# Editing a minibinder against a Bacteroidales recombinase

A tryptophan sits in the middle of this site, on a short strand between an isoleucine and an arginine, with a phenylalanine nearby. The surface belongs to a Bacteroidales recombinase, possibly just one domain of it, and the starting binder was a helical protein of 72 residues. Nothing was tested at the bench: all structures and effects on binding are a model's predictions.

Target sequence: MNEVKPKRLTIPILQQRLDQIFSEYIRLRDANDNGFCRCITCGSIWRWQAIQNGHYIDRRHIGARYDDRNCNPQCSSCNIGLRGNLDKYKRAIIEKHGVKVLEELEATKRSSEKWTTADYQEKITYYKAEVKRIRKEKGL

Starting binder: QESALEILKKVLSKEQIEVLKGVPGYPSIMEKFEKGMAGEVLKDLEKVREEAKKRGDEKLVKVAEEFMKMLR

A model of the two together, with the target as the first chain:
Amino acid sequence: MNEVKPKRLTIPILQQRLDQIFSEYIRLRDANDNGFCRCITCGSIWRWQAIQNGHYIDRRHIGARYDDRNCNPQCSSCNIGLRGNLDKYKRAIIEKHGVKVLEELEATKRSSEKWTTADYQEKITYYKAEVKRIRKEKGL
Amino acid sequence: QESALEILKKVLSKEQIEVLKGVPGYPSIMEKFEKGMAGEVLKDLEKVREEAKKRGDEKLVKVAEEFMKMLR
């Protein structure tokens, strides 16, 4: 079967691209100047390239999927093995942002928001620039 | 991206890296470091530092401490 190159990007392709650049942004945001992050739930230390972007509210909810307050570096043991380690994650969000933010994030589960291709492209452009800026700022 | 050794060269001199290479666990430490397992590397370096302190190997103590500082 021959591969066909699309003339324009579809929403699934754009979502995959935004996932990748947004994950890069989250890990770089929380890395120190030597490129090391702490897992938000267990505190283990990882190179930013080797840690995951963990979501407190599941990423199936578009209102939370790309929310900076919902996303932090998280090791695979906590993110996958402990299915998010959500008791510790909740406490970390309260400590970092307060109970009101936690309630706002929980409310995203009720959202029926739908994004257009333009919405995804706007965010991709924004986070690509943010990644470039942070990498320059931290020397990464 | 940068290799583990390239990252080390930012904080350790060539001489200090040669001191580190003399540690029996060096290959294992560098493998973990290449995998990004900085917390595990830190645990290994704590042991290296304590053993070096016990035998008065002050060069190795300093090398271990500089490496550990980078990870925090």

In the starting model, binder G36, A38 and G39 made backbone-to-backbone hydrogen bonds with the target strand, G36 with R47 and the other two with I45. Binder M37 lay against the tryptophan, W46, while binder F33, A38 and L71 rested on target F36. Each design below was compared with the parent sequence, meaning the best one found up to that point.

## G36E

In this binder, G36E was predicted to reduce binding sharply. The loop glycine had bonded to the backbone of target R47, and the variant had no reliable pose. Glutamate might seem a natural partner for arginine, but the loop may need backbone angles that come easily only to glycine.

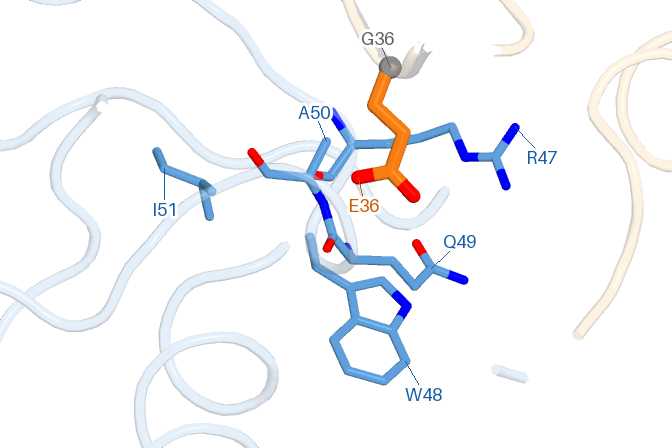
G36E laid onto the earlier pose near target R47, W48, Q49, A50 and I51, with the old side chain gray, the new one orange and the target's residues blue. In every panel, a dashed line is a polar contact in that particular model; the discussion ignores those that don't recur across predictions.

## G39F

The G39F variant was expected to bind less tightly than the parent sequence. Binder G39, in helix 4, had bonded to the backbone of target I45, whereas the variant could not be placed with confidence. Such a close approach probably leaves little room for a ring.

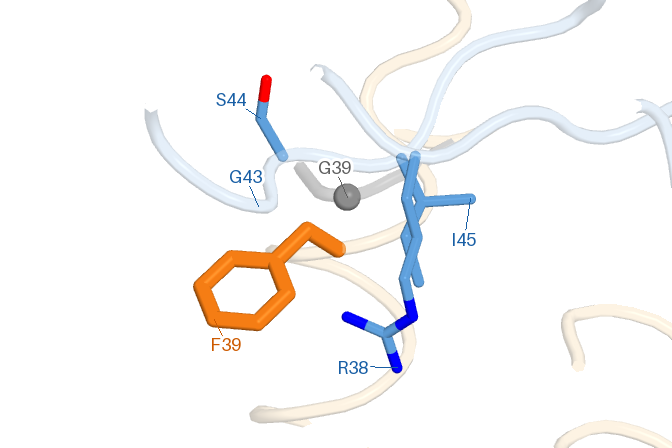
G39F with target R38, G43, S44 and I45.

## A4Q/G36S

The A4Q/G36S variant probably bound worse, according to the model. Binder A4 had only grazed target R47, G36 had bonded to its backbone, and no dependable pose remained. The result fits a need for glycine at 36, though A4Q may have contributed.

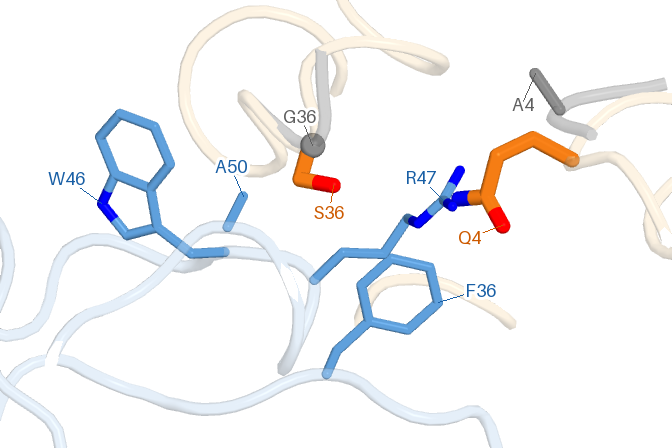
A4Q/G36S laid onto the earlier pose near target F36, W46, R47 and A50.

## I7N/M37R

Together, I7N/M37R reduced predicted binding. Binder I7 had leaned on target R47 and M37 on W46; the variant's placement was uncertain. Both edits traded a greasy side chain for a polar one, so either could have spoiled the packing.

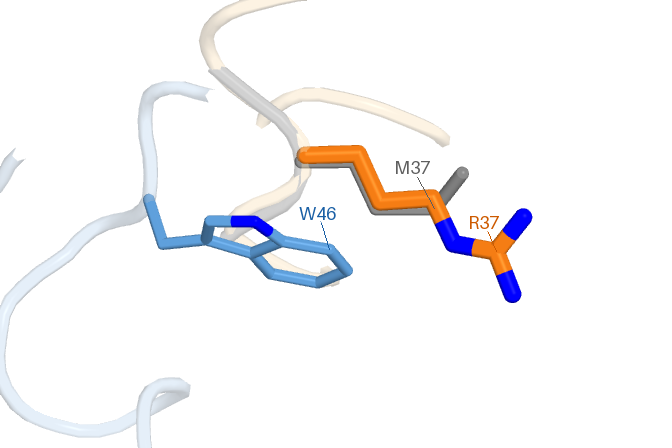
M37R beside target W46.

## K35V

The K35V variant was expected to bind about as well as the parent sequence. Lysine and valine alike only brushed target A50, which suggests a peripheral position. Binder E34 gained a backbone hydrogen bond to target R47 without evident benefit, and the edit was not kept.

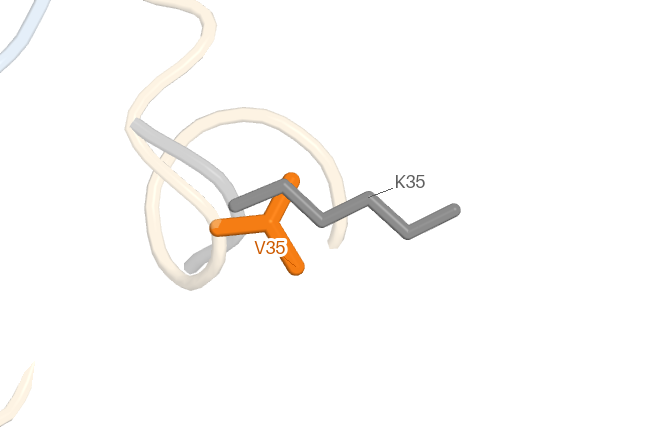
K35V, with no target residue close enough to draw.

## E34S/M37L

The E34S/M37L variant probably bound far worse, by the model's estimate. Binder E34 had skimmed target R47 and M37 had covered W46, but the variant found no convincing pose. Leucine is greasy too, yet its branched shape may suit the ring less well. The loss of glutamate could also be responsible.

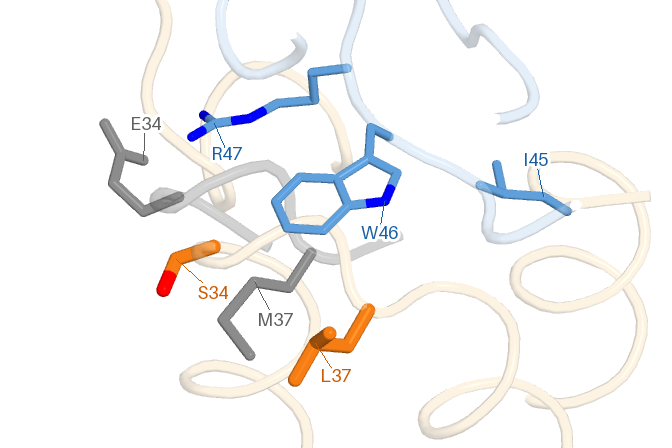
E34S/M37L near target I45, W46 and R47.

## L71I

In this binder, L71I boosted predicted binding by a wide margin. In helix 5, leucine had packed against target F36, and isoleucine reached I45 as well. Moving the branch closer to the backbone apparently gave a better fit to this hydrophobic patch. The variant became the parent sequence.

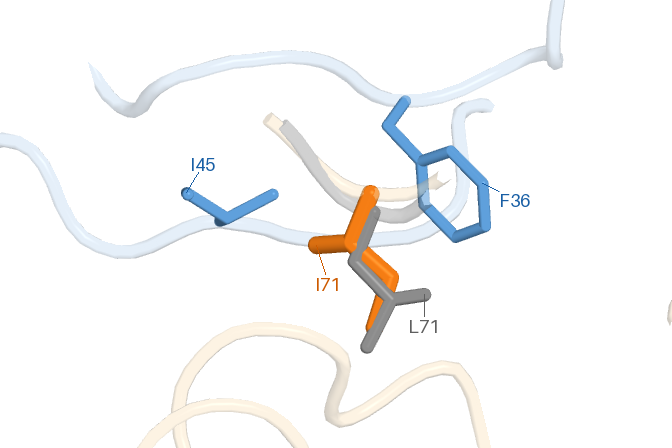
L71I with target F36 and I45.

## M37K

The M37K variant was expected to bind less tightly than the new parent sequence. Lysine still lay on target W46, so no contact partner was lost. An uncharged methionine may simply make a better cover for the aromatic ring.

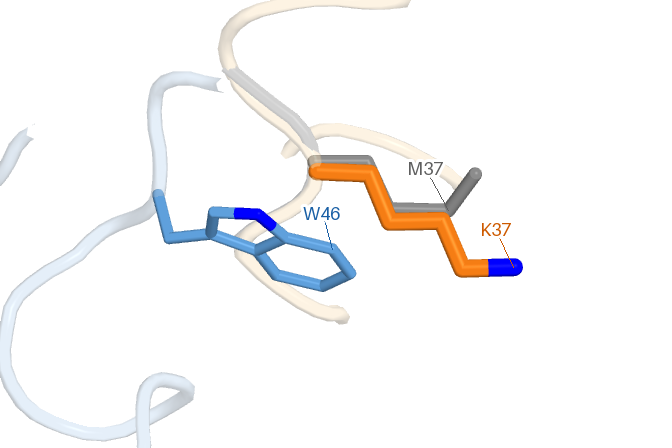
M37K beside target W46.

## A38I

The A38I variant probably bound much worse, going by the prediction. Isoleucine kept the alanine's packing on target F36, I45 and W46 and its backbone bond to I45. It also reached target R47, as did binder Q1 and F33. The added contacts do not explain the loss, but a bulky side chain may crowd this tightly surrounded spot.

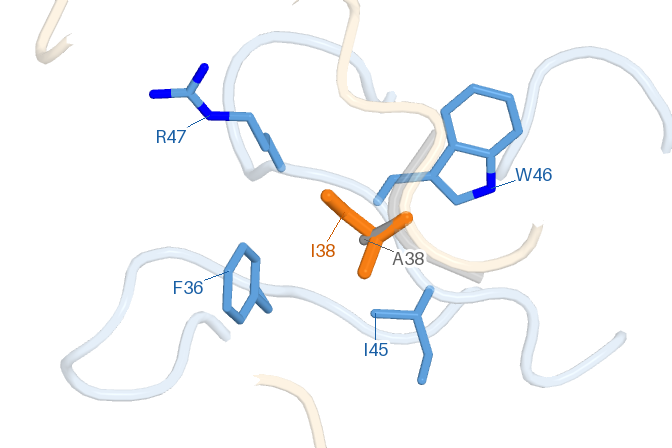
A38I among target F36, I45, W46 and R47.

## K10A

In this binder, K10A cut predicted binding severely. The helix 1 lysine had made only glancing contact with target G139, yet the alanine variant had no trustworthy pose. So light a contact does not account for the result.

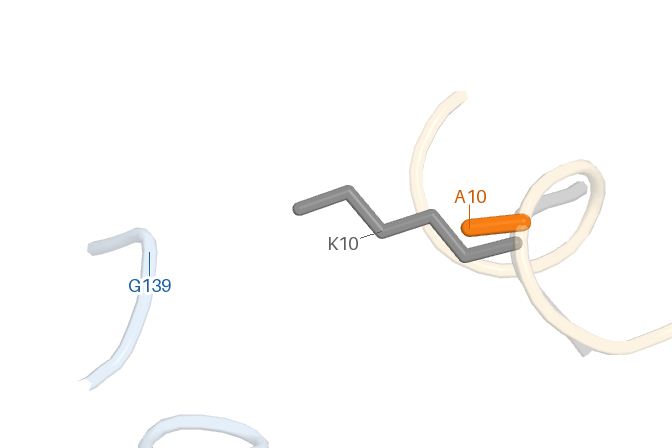
K10A laid onto the earlier pose near target G139.

## M37L/R72E

The M37L/R72E variant was expected to bind far less tightly than the parent sequence. Leucine stayed on target W46. Binder R72 had been at the fringe of target N32 and R38, while E72 made a backbone hydrogen bond to N32, and binder E34 gained one to target R47. These contacts leave the drop unexplained. Both designs containing M37L fared badly, but neither tested it alone.

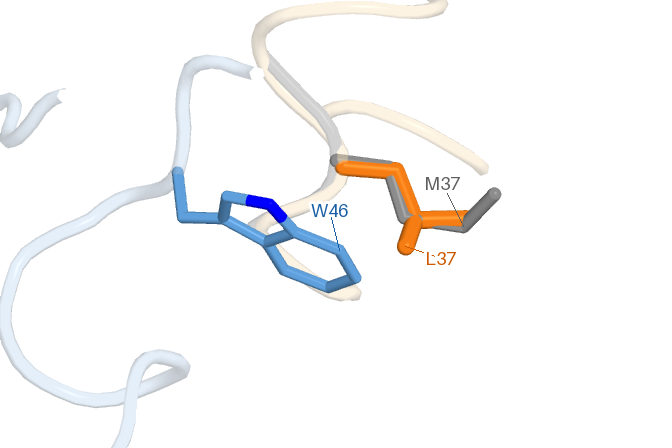
M37L beside target W46.

## I7L

The I7L variant probably bound about equally well, the model suggested. Leucine packed against target R47 as isoleucine had, presumably along the arginine's hydrocarbon stem. The parent sequence kept I7.

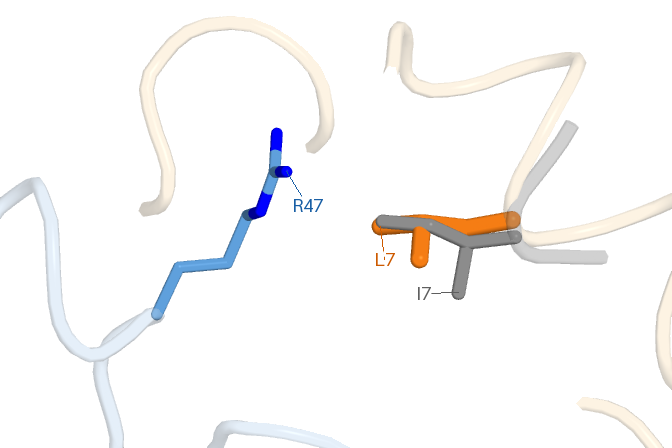
I7L beside target R47.

## G39K

In this binder, G39K brought a steep fall in predicted binding. The glycine's backbone bond to target I45 gave way to an unresolved pose. With a flexible chain failing here as well as a ring, lack of space seemed the likeliest cause.

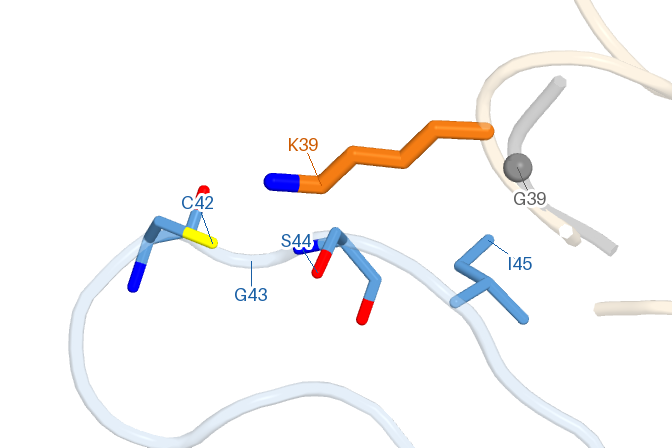
G39K laid onto the earlier pose near target C42, G43, S44 and I45.

## L42H

The L42H variant was expected to bind much less tightly than the parent sequence. Binder L42 had scarcely met target I45, yet histidine left the pose uncertain. The leucine may help hold helix 4 in place, a role its target contacts would not reveal.

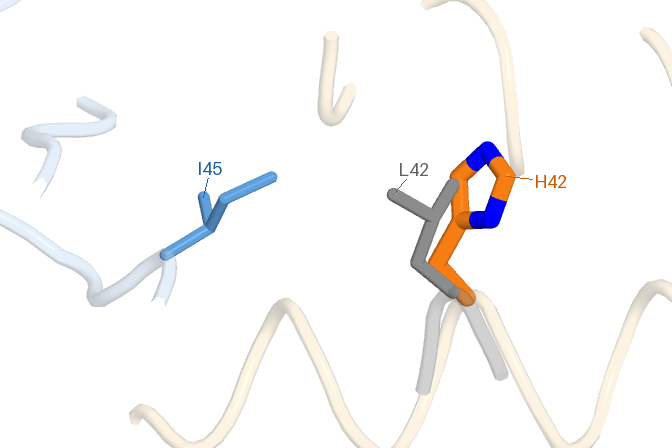
L42H near target I45.

## Q1N/A38I

The Q1N/A38I variant probably bound far worse, on the model's reckoning. Binder Q1 had rested on target Q49 and A38 among F36, I45 and W46; the variant had no credible placement. A38I had been costly alone, and Q1N did not rescue it.

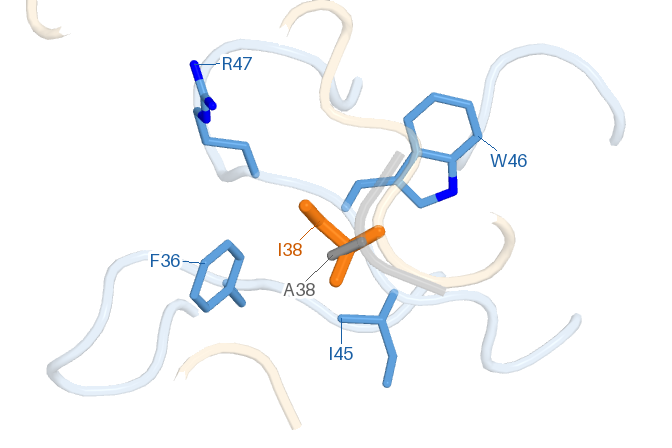
A38I with target F36, I45, W46 and R47.

## K10R/M30A

In this binder, K10R/M30A boosted predicted binding. Position 10 shifted its faint contact from target G139 to Q49, and position 30 had no consistent target contact before or after. The larger change was around target R47: binder F33 now packed on it, F33 and E34 made backbone hydrogen bonds to it, and E2 lost its own. That rearrangement may explain the gain, though neither edit can be singled out. Both were carried forward.

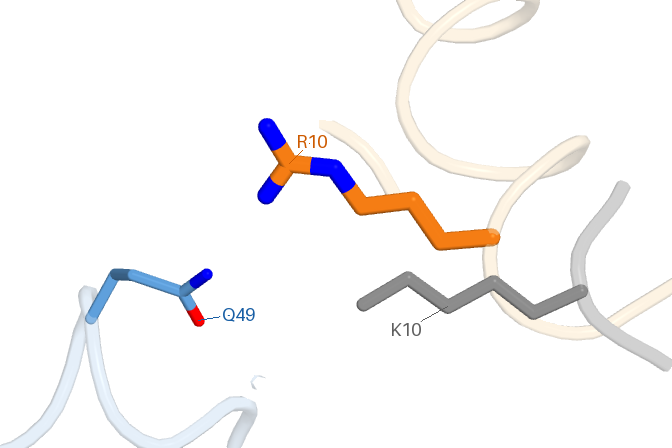
K10R near target Q49, with the old binder laid onto the new pose.

## I7L with R10 and A30

This time, the I7L variant was expected to bind less tightly than the parent sequence. Leucine still touched target R47, but binder F33 lost its packing and hydrogen bond there, and binder R72 lost a backbone bond to target R38. The earlier parent sequence had lacked those F33 contacts, which may be why it tolerated the same edit.

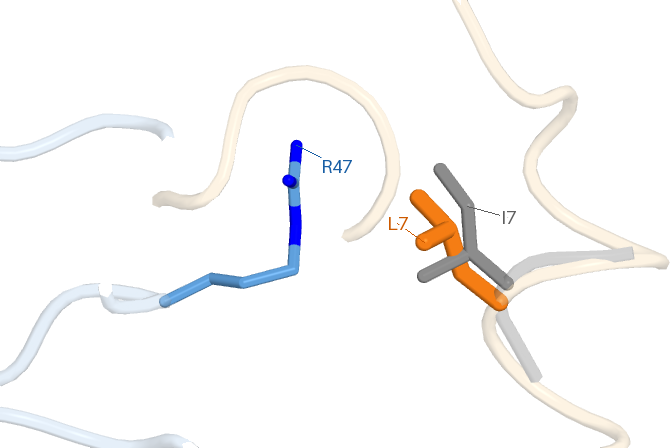
I7L next to target R47.

## V11Y

The V11Y variant probably bound better, according to the prediction. Valine had packed on target F36. Tyrosine kept that contact, extended onto target N34 and hydrogen-bonded to its backbone. A ring tipped with a hydroxyl seems well suited to a place where a hydrophobic patch meets a polar loop. The edit joined the parent sequence.

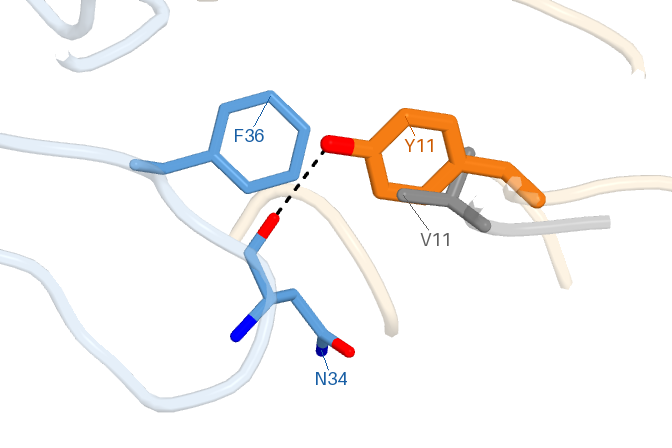
V11Y with target N34 and F36.

## K35A

In this binder, K35A left predicted binding about the same. Alanine, like lysine, only skirted target W46, R47 and A50. As with valine earlier, the side chain seemed to matter little, and K35 stayed.

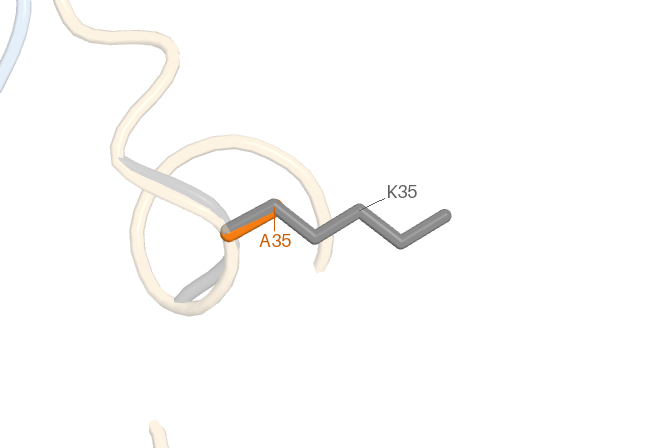
K35A, with no target residue near enough to be shown.

## The final design: K10R/V11Y/M30A/L71I

The best design carried these four edits. It had a confidently modelled interface and was predicted to bind far better than the starting binder.

Final binder: QESALEILKRYLSKEQIEVLKGVPGYPSIAEKFEKGMAGEVLKDLEKVREEAKKRGDEKLVKVAEEFMKMIR

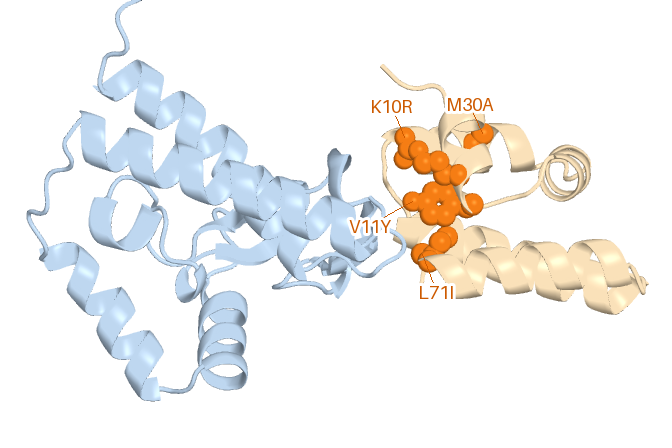
The whole final complex, with the target pale blue, the binder pale orange and side chains that differ from the start as orange spheres.

## What this target wants

The predictions favor a binder whose backbone lies close against target I45 to R47. That meant glycine at binder positions 36 and 39, alanine at 38 and methionine at 37 over target W46. Larger side chains at 36, 38 and 39, or lysine at 37, are best avoided.

Around that core, the predictions favor well-fitted hydrophobic side chains: binder I71 on target F36 and I45, Y11 bridging target F36 and N34, and I7 and F33 against target R47. Backbone hydrogen bonds from binder F33 and E34 to target R47, and from binder M70 to target N34, completed the modelled interface.

Position 35 tolerated valine and alanine, but light contact did not always mean freedom to edit, as K10A and L42H showed. Binder R10 was favored only together with A30, and it ended up near the like charge of target R47, so its own value remains uncertain.